The target is an SH3b domain-containing protein from Streptomyces termitum.

Target sequence: MAVKYYPVAPGYRLNVRSGPGTHYPVVRVLAEGATVPVHCQKPGEWVTGPYGTSCVWDSIGAGQYVSDSYVRTGSDGYVAPRCA

Starting nanobody binder, numbered sequentially along the chain: QVKLEESGGGSVQTGGSLRLTCAASGRTSDIEVIGWFRQAPGKEREFVSGIRRSSGSTGYADSVKGRFTISRDNAKNTVDLQMNSLKPEDTAIYYCAAELKDYDGNYDDRFQYWGQGTQVTVSS

Co-folded model of the target and the binder:
């Protein structure tokens, strides 16, 4: 099925990391107003962001992860399959 | 499956301390995250703290950072929440909850197993 897109929190630029944690290299930075395709989600490093504290990370492409704490999914649970 | 049981709740005065324990039994090797949540009367349940069982990494809600410490003992299958500098605003029923490594259900709720809750009351 088609991958759903979700907005990054208003007013934030968001680092895209090569893995599910802030110790992974930043591979690019999303501009304010970006939306992201959430392919799958998995636990990683705990991050506090505008939507709360969470260890959930969103895979938005091959080798590309963002903290779910900065993504407006409208849900405290998963909105995509668990990553393998 | 997994069963969770909270203990350690009670009444303390403002500035006091309590230590809550979440004891897990059953298929505990399947647990990836243990989280503590709380619910005050008339309010929605809110996240307090969580710990990943694999790494031991921890997260805290802003309202409790610096006052609460979560820790684990994988050998005993327990997760503790040390609550210091308690305020009346911390009064709530505290629940522990578990997220599994591999789901066997739907994705609507991340935490599939919940304890019965333990009351924490902080008086002025």
């Amino acid at each position: 099925m088609a991958v759903k897109y979700y907005p990054v929190a208003p007013g934030y630029r968001l680092n895209v990391r090569s893995g599910p944690g802030t110790h992974y290299p930043v591979v690019r930075v999303l501009a304010e107003g970006a939306t992201v395709p959430v392919h799958c989600q998995k636990p990683g490093e705990w991050v506090t962001g505008p939507y709360g504290t969470s260890c959930v990370w969103d895979s938005i492409g091959a080798g590309q992860y963002v903290s779910d704490s900065y993504v407006r999914t409208g849900s405290d649970g998963y909105v995509a399959p668990r990553c393998a | 499956q997994v069963k969770l049981e909270e203990s350690g709740g009670g009444s303390v005065q403002t500035g006091g301390s309590l230590r809550l324990t979440c004891a897990a039994s059953g298929r505990t090797s399947d647990i990836e995250v243990i989280g503590w949540f709380r619910q005050a009367p008339g309010k929605e349940r809110e996240f307090v703290s969580g710990i990943r069982r694999s790494s031991g990494s921890t997260g805290y809600a802003d309202s409790v950072k610096g006052r609460f410490t979560i820790s684990r003992d994988n050998a005993k299958n327990t997760v503790d929440l040390q609550m210091n500098s308690l305020k009346p605003e911390d009064t709530a029923i505290y629940y522990c909850a578990a997220e599994l490594k591999d789901y066997d259900g739907n994705y609507d709720d991340r935490f599939q197993y919940w304890g019965q809750g333990t009351q924490v009351t902080v008086s002025s």

Nothing here is measured in a lab: the structures and the effect of each change all come from computer prediction.

The first design makes the change N106T in the binder's CDR3 loop, where Asn106 has no consistent contact with the target. Computed binding goes down sharply, so the starting sequence remains the working design, on which further changes are made. The variant cannot be placed reliably on the target, and the contacts do not explain the loss; perhaps Asn106 helps shape the loop.

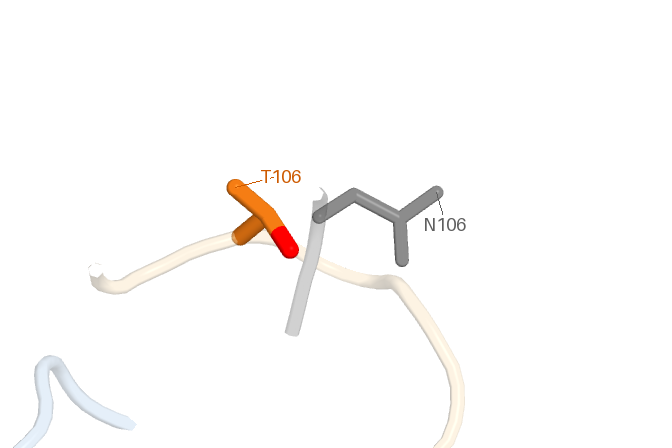
N106T is overlaid on the earlier pose, old side chain gray and new one orange, with no target residue (otherwise blue) near enough to draw. Here and below, any dashes link polar atoms that lie close in one sampled model; the text follows the consensus of the predictions, so the two can differ.

Next is Y103L, also in CDR3, where Tyr103 rests against the target's Tyr78. This design ranks lower and is set aside. Its binding position is uncertain, but leucine may be a poor substitute for a flat ring beside an aromatic partner.

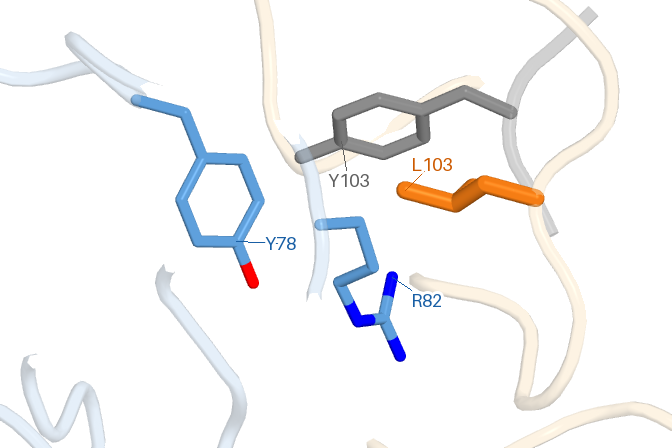
Y103L is shown with the target's Tyr78 and Arg82.

S57M and L100K come together. Ser57 in CDR2 hydrogen-bonds through its backbone to the target's Trp46, and Leu100 in CDR3 does likewise to the target's Arg82. The pair is expected to hurt badly and is dropped. No dependable complex emerges. Lysine may be repelled by the target's arginine, though its effect cannot be separated from that of methionine.

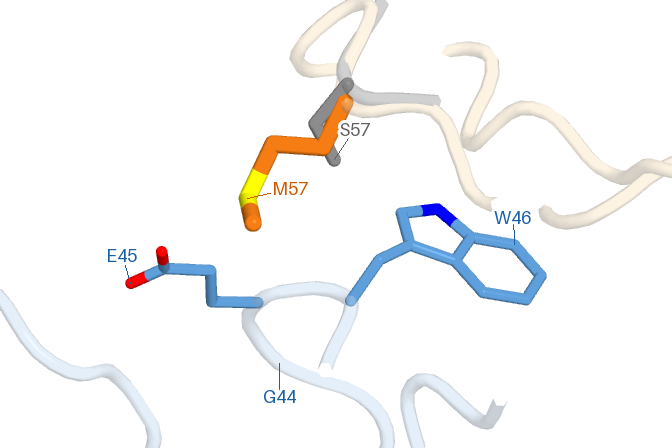
S57M is overlaid on the earlier pose beside the target's Gly44, Glu45 and Trp46.

G50Y, I51W and R52G rewrite a stretch of CDR2. Gly50 and Ile51 only graze the target's Trp46, while Arg52 lies against its Pro43 and Gly44. The design ranks far lower and is discarded. With no trustworthy arrangement to inspect, we can only suggest that the added rings crowd the interface or distort the loop.

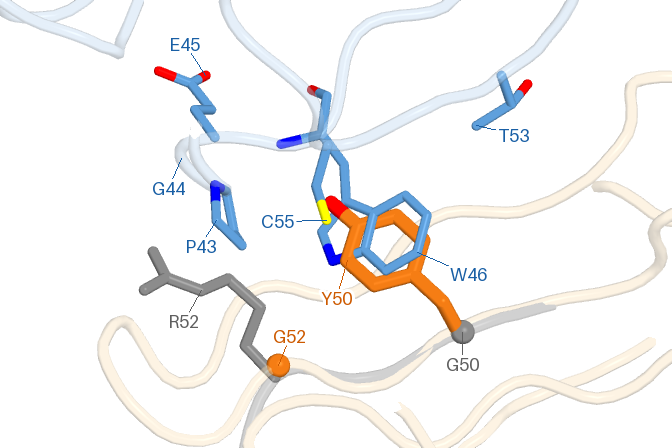
G50Y and R52G are overlaid on the earlier pose near the target's Pro43, Gly44, Trp46 and Thr53.

G50V, R52Y and G59W alter the same region. Alongside Gly50 and Arg52, they replace Gly59, which lightly brushes the target's Trp46 and Thr53. Computed binding goes down steeply, and the working design stands. The new contacts are unresolved, but there may be too little room for side chains where the glycines sit.

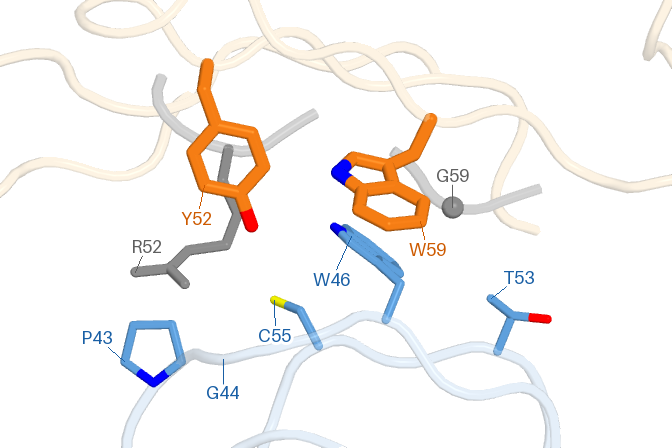
R52Y and G59W appear with the target's Pro43, Gly44, Trp46, Thr53 and Cys55.

G59K changes only the glycine at the edge of the target's Trp46 and Thr53. This is expected to hurt greatly and is not kept. Although the prediction settles on no clear complex, the loss belongs to position 59 alone, which plausibly needs glycine's small size or backbone freedom.

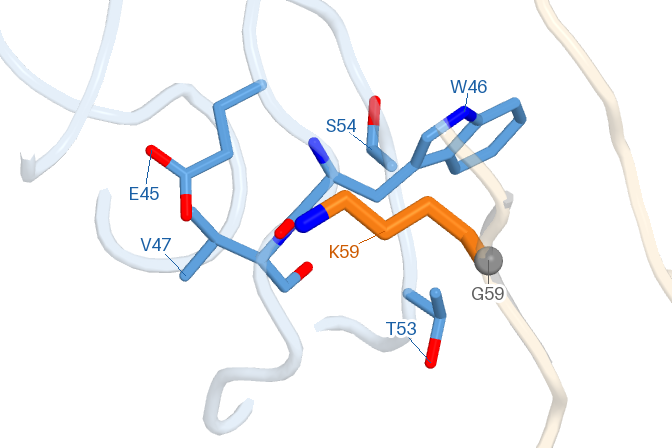
G59K is overlaid on the earlier pose near the target's Glu45, Trp46, Val47 and Thr53.

V33I, T58L and Y103N span all three CDR loops. Val33 in CDR1 sits against the target's Trp46, Thr58 just reaches that residue, and Tyr103 meets the target's Tyr78. The combination ranks far below the working design and is dropped. Its placement is unclear. Losing the ring at 103 may contribute, as with Y103L, but the other changes could matter too.

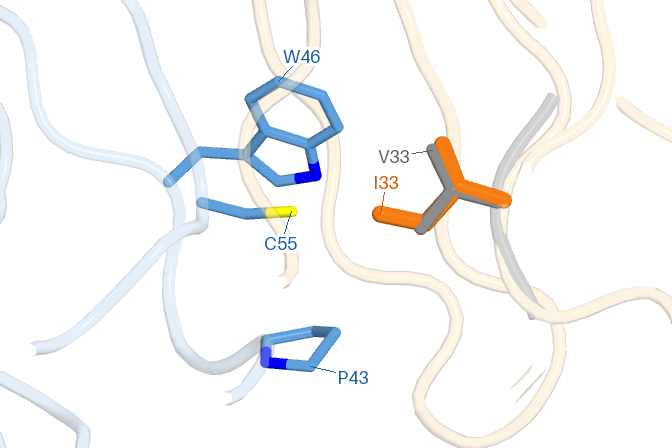
V33I is overlaid on the earlier pose with the target's Pro43, Trp46 and Cys55.

In CDR3, R110H replaces an arginine that lies against the target's Val56 and Tyr78. Computed binding goes down, so Arg110 stays. No reliable geometry is available for histidine, whose small polar ring may cover this largely hydrophobic patch less well than arginine's long side chain.

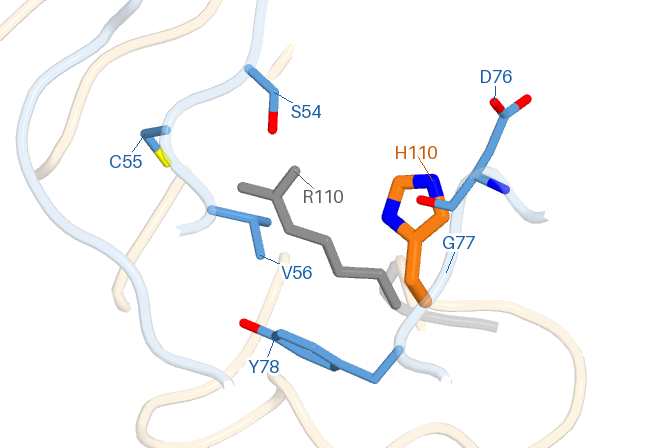
R110H is overlaid on the earlier pose near the target's Val56, Gly77 and Tyr78.

The next design combines E99W, K101N and R110I in CDR3. Glu99 touches and hydrogen-bonds to the target's Tyr78 and forms a salt bridge with its Arg82. The Lys101 backbone also bonds to that arginine, while Arg110 covers the target's Val56 and Tyr78. The design ranks lower and is left behind. Its contacts cannot be assigned, but tryptophan cannot form a salt bridge, which is one likely cost.

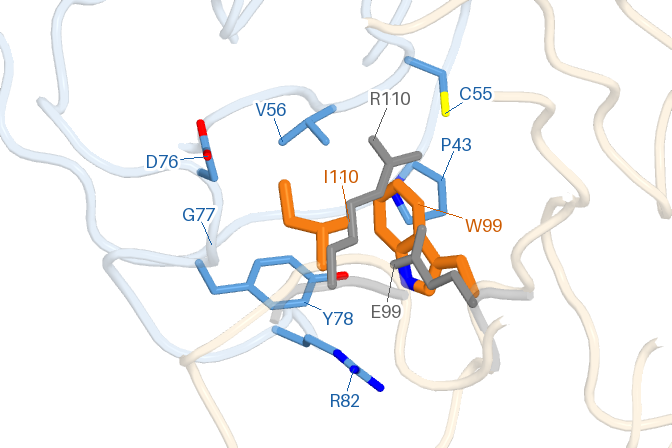
E99W and R110I are drawn with the target's Val56, Tyr78 and Arg82.

E99S and Y107G shorten both Glu99, the partner of the target's Tyr78 and Arg82, and Tyr107, which leans on the target's Tyr78 and Pro81. Together they are expected to hurt severely, and neither is kept. The binder finds no well-defined position, plausibly because it gives up a charge pair and a broad ring at once.

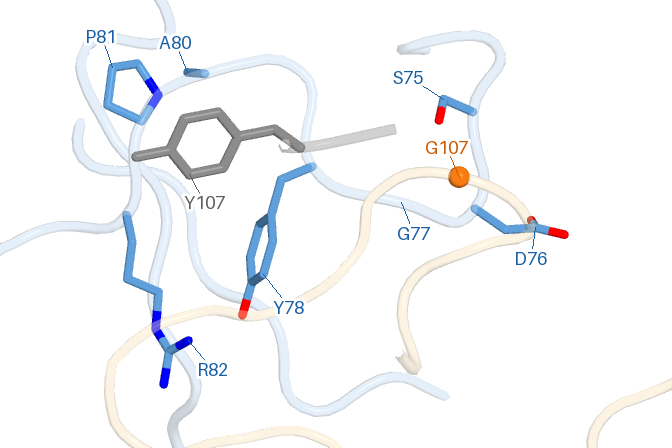
Y107G is overlaid on the earlier pose near the target's Tyr78, Ala80, Pro81 and Arg82.

V33G removes the CDR1 side chain that meets the target's Trp46. Computed binding goes down a long way, and Val33 is retained. The resulting complex is uncertain, but this isolated change suggests that valine's hydrophobic contact, or its support of the local backbone, matters.

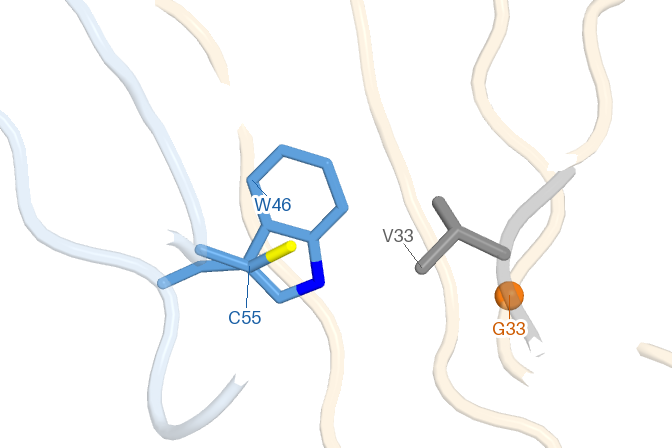
V33G is shown beside the target's Trp46 and Cys55.

G59R, L100E and D108K each alter charge. Gly59 skims the target's Trp46 and Thr53, the Leu100 backbone bonds to its Arg82, and Asp108 in CDR3 makes slight contact with its Gly77. This design ranks lower and is not adopted. It yields no convincing placement. A long side chain at 59 is a suspect, given G59K, although the contacts do not explain why this loss is milder.

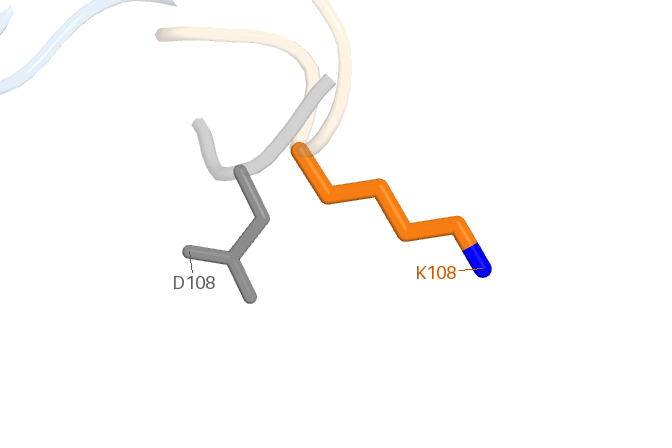
D108K is overlaid on the earlier pose, with no target residue close enough to draw.

V33L, R52W and Y103I replace the residues facing, respectively, the target's Trp46, its Pro43 and Gly44, and its Tyr78. The set is expected to hurt considerably, leaving the starting sequence as the working design. The new interface is undetermined; altered packing around the target's Trp46 and the missing ring at 103 could both contribute.

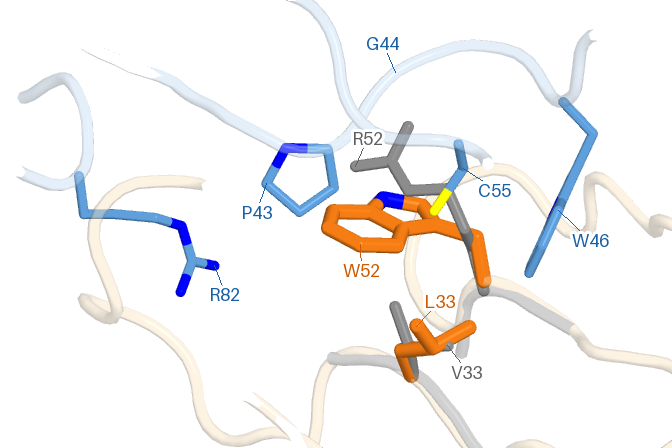
R52W and V33L are overlaid on the earlier pose near the target's Pro43, Gly44, Trp46 and Cys55.

R52L changes only the CDR2 arginine lying against the target's Pro43 and Gly44. Computed binding goes up markedly, and this becomes the working design. Leu52 keeps the contact with the target's Gly44. Nearby, Val33 now reaches the target's Pro43 and Cys55, and Ser57 gains a hydrogen bond to the backbone of the target's Trp46. A compact hydrophobic side chain probably lets these loops settle closer. Glycine, tyrosine and tryptophan at 52 may fit less well, but each appears only alongside other changes.

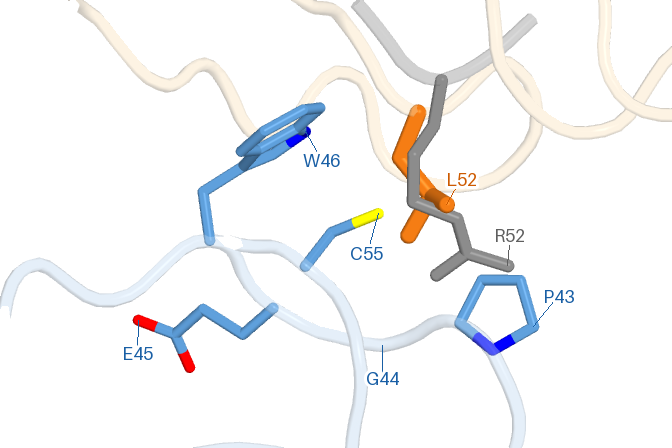
R52L is shown with the target's Pro43, Gly44, Glu45, Trp46 and Cys55.

With Leu52 in place, R110F replaces an arginine that now contacts the target's Val56, Gly77 and Tyr78. Computed binding is essentially unchanged, and the working design keeps Arg110. Phe110 touches the target's Pro43, Cys55, Val56 and Tyr78. However, the target's Tyr78 loses its packing with Glu99 and its backbone hydrogen bond with Tyr107, and the target's Arg82 loses its bond to Leu100. The ring's gains seem to be offset elsewhere in CDR3.

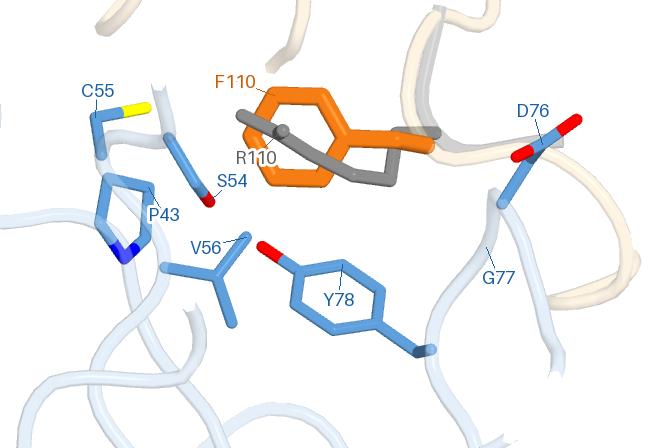
R110F appears with the target's Pro43, Cys55, Val56 and Tyr78.

S54K, S57N and Y107F follow. Ser54 in CDR2 has no lasting target contact, while Ser57 touches the target's Glu45 and hydrogen-bonds with its Trp46. Tyr107 lies along the target's Tyr78 through Pro81, bonding backbone to backbone with Tyr78. The design ranks higher, and all three changes enter the working design.

Lys54 likewise finds no steady partner, and Asn57 preserves serine's interactions. Phe107 keeps the backbone bond and contacts the target's Met1, Tyr78, Ala80 and Pro81, suggesting that the hydroxyl is dispensable. The binder's Glu32 gains a salt bridge with the target's Arg82, and Leu52 trades the target's Gly44 for Cys55. The new charge pair may help, but no single change can take the credit.

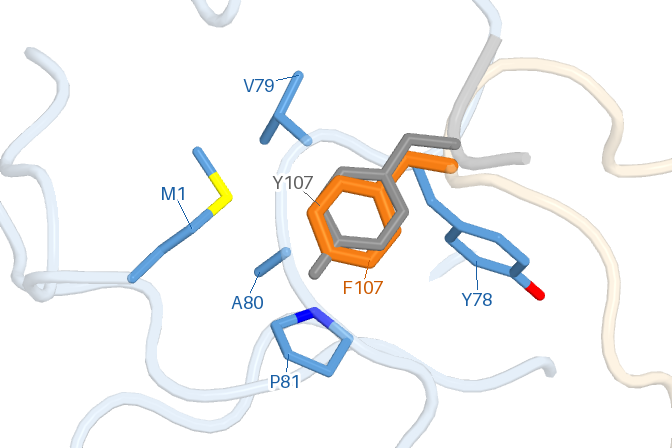
Y107F is drawn with the target's Met1, Tyr78, Val79, Ala80 and Pro81.

T58P and E99D pair a change at Thr58, in marginal contact with the target's Trp46, with one at Glu99, which engages the target's Tyr78 and Arg82. They are expected to help, and both are carried forward. Pro58 remains peripheral, and Asp99 keeps glutamate's hydrogen bond, packing and salt bridge. Leu52 regains the target's Gly44, while Tyr103 leaves the target's Tyr78 and Arg110 leaves its Gly77. These shifts do not clearly explain the gain. Proline may stiffen CDR2, or the shorter acid may fit more neatly.

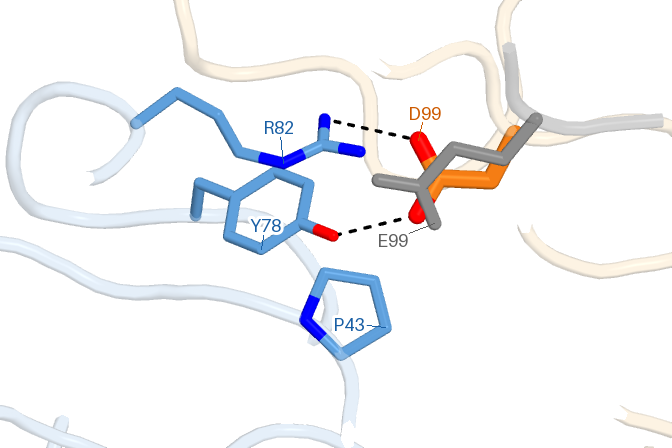
E99D is shown with the target's Pro43, Tyr78 and Arg82.

G50S, L100Y and F107P alter Gly50 at the fringe of the target's Trp46, Leu100 with its backbone bond to the target's Arg82, and Phe107 along the target's Tyr78 through Pro81. Computed binding goes down heavily, and none is kept. No credible complex is predicted. Proline at 107 removes both an aromatic ring and a backbone hydrogen-bond donor, a likely cost, though the other changes may share the blame.

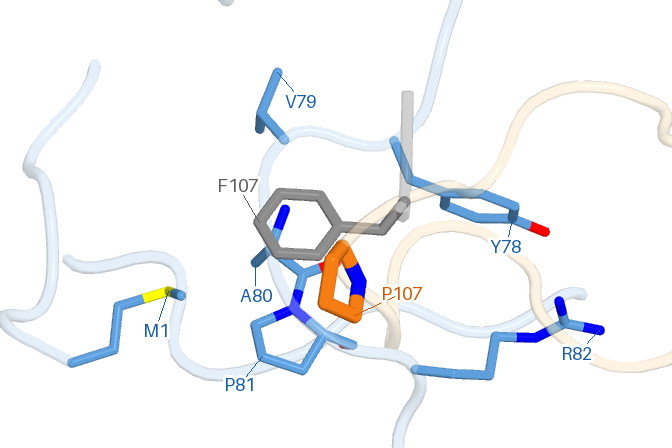
F107P is overlaid on the earlier pose near the target's Met1 and Tyr78 through Arg82.

The best design overall carries R52L, S54K, S57N, T58P, E99D and Y107F. It ranks far higher than the start, and its interface is predicted with confidence.

Final sequence: QVKLEESGGGSVQTGGSLRLTCAASGRTSDIEVIGWFRQAPGKEREFVSGILRKSGNPGYADSVKGRFTISRDNAKNTVDLQMNSLKPEDTAIYYCAADLKDYDGNFDDRFQYWGQGTQVTVSS

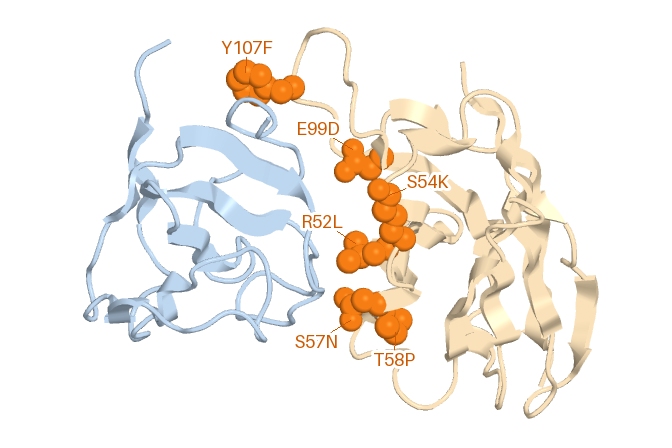
The whole final complex shows the target in pale blue and the binder in pale orange, with side chains that differ from the start as orange spheres.

The predictions favor a binder that covers two regions of this target. Around the target's Pro43, Gly44, Trp46 and Cys55, they favor compact hydrophobic side chains: Val33 and Leu52, each supported by an isolated change. A small polar residue at binder position 57 hydrogen-bonds with the target's Trp46. The binder's framework adds Phe47 against the target's Trp46 and Thr53, a backbone bond from Tyr60 to that threonine, and a bond from Lys65 to the target's Thr48, although these positions are untested.

Along the target's Tyr78 through Arg82, the predictions favor an acid at binder position 99 and aromatic rings at 103 and 107. In the final model, the target's Arg82 forms salt bridges with the binder's Glu32 and Asp99, touches Tyr103 and bonds to the Leu100 backbone. At binder position 110, arginine and phenylalanine serve about equally over the target's Val56 and Tyr78.

The clearest changes to avoid, each predicted to hurt on its own, are V33G, G59K, Y103L, N106T and R110H. Combined changes argue more tentatively against replacing the binder's Gly50 or Leu100, or removing the acid at 99 or the ring at 107. The binder's Gly59 and Asn106 show that a residue with little or no target contact can still matter greatly to computed binding.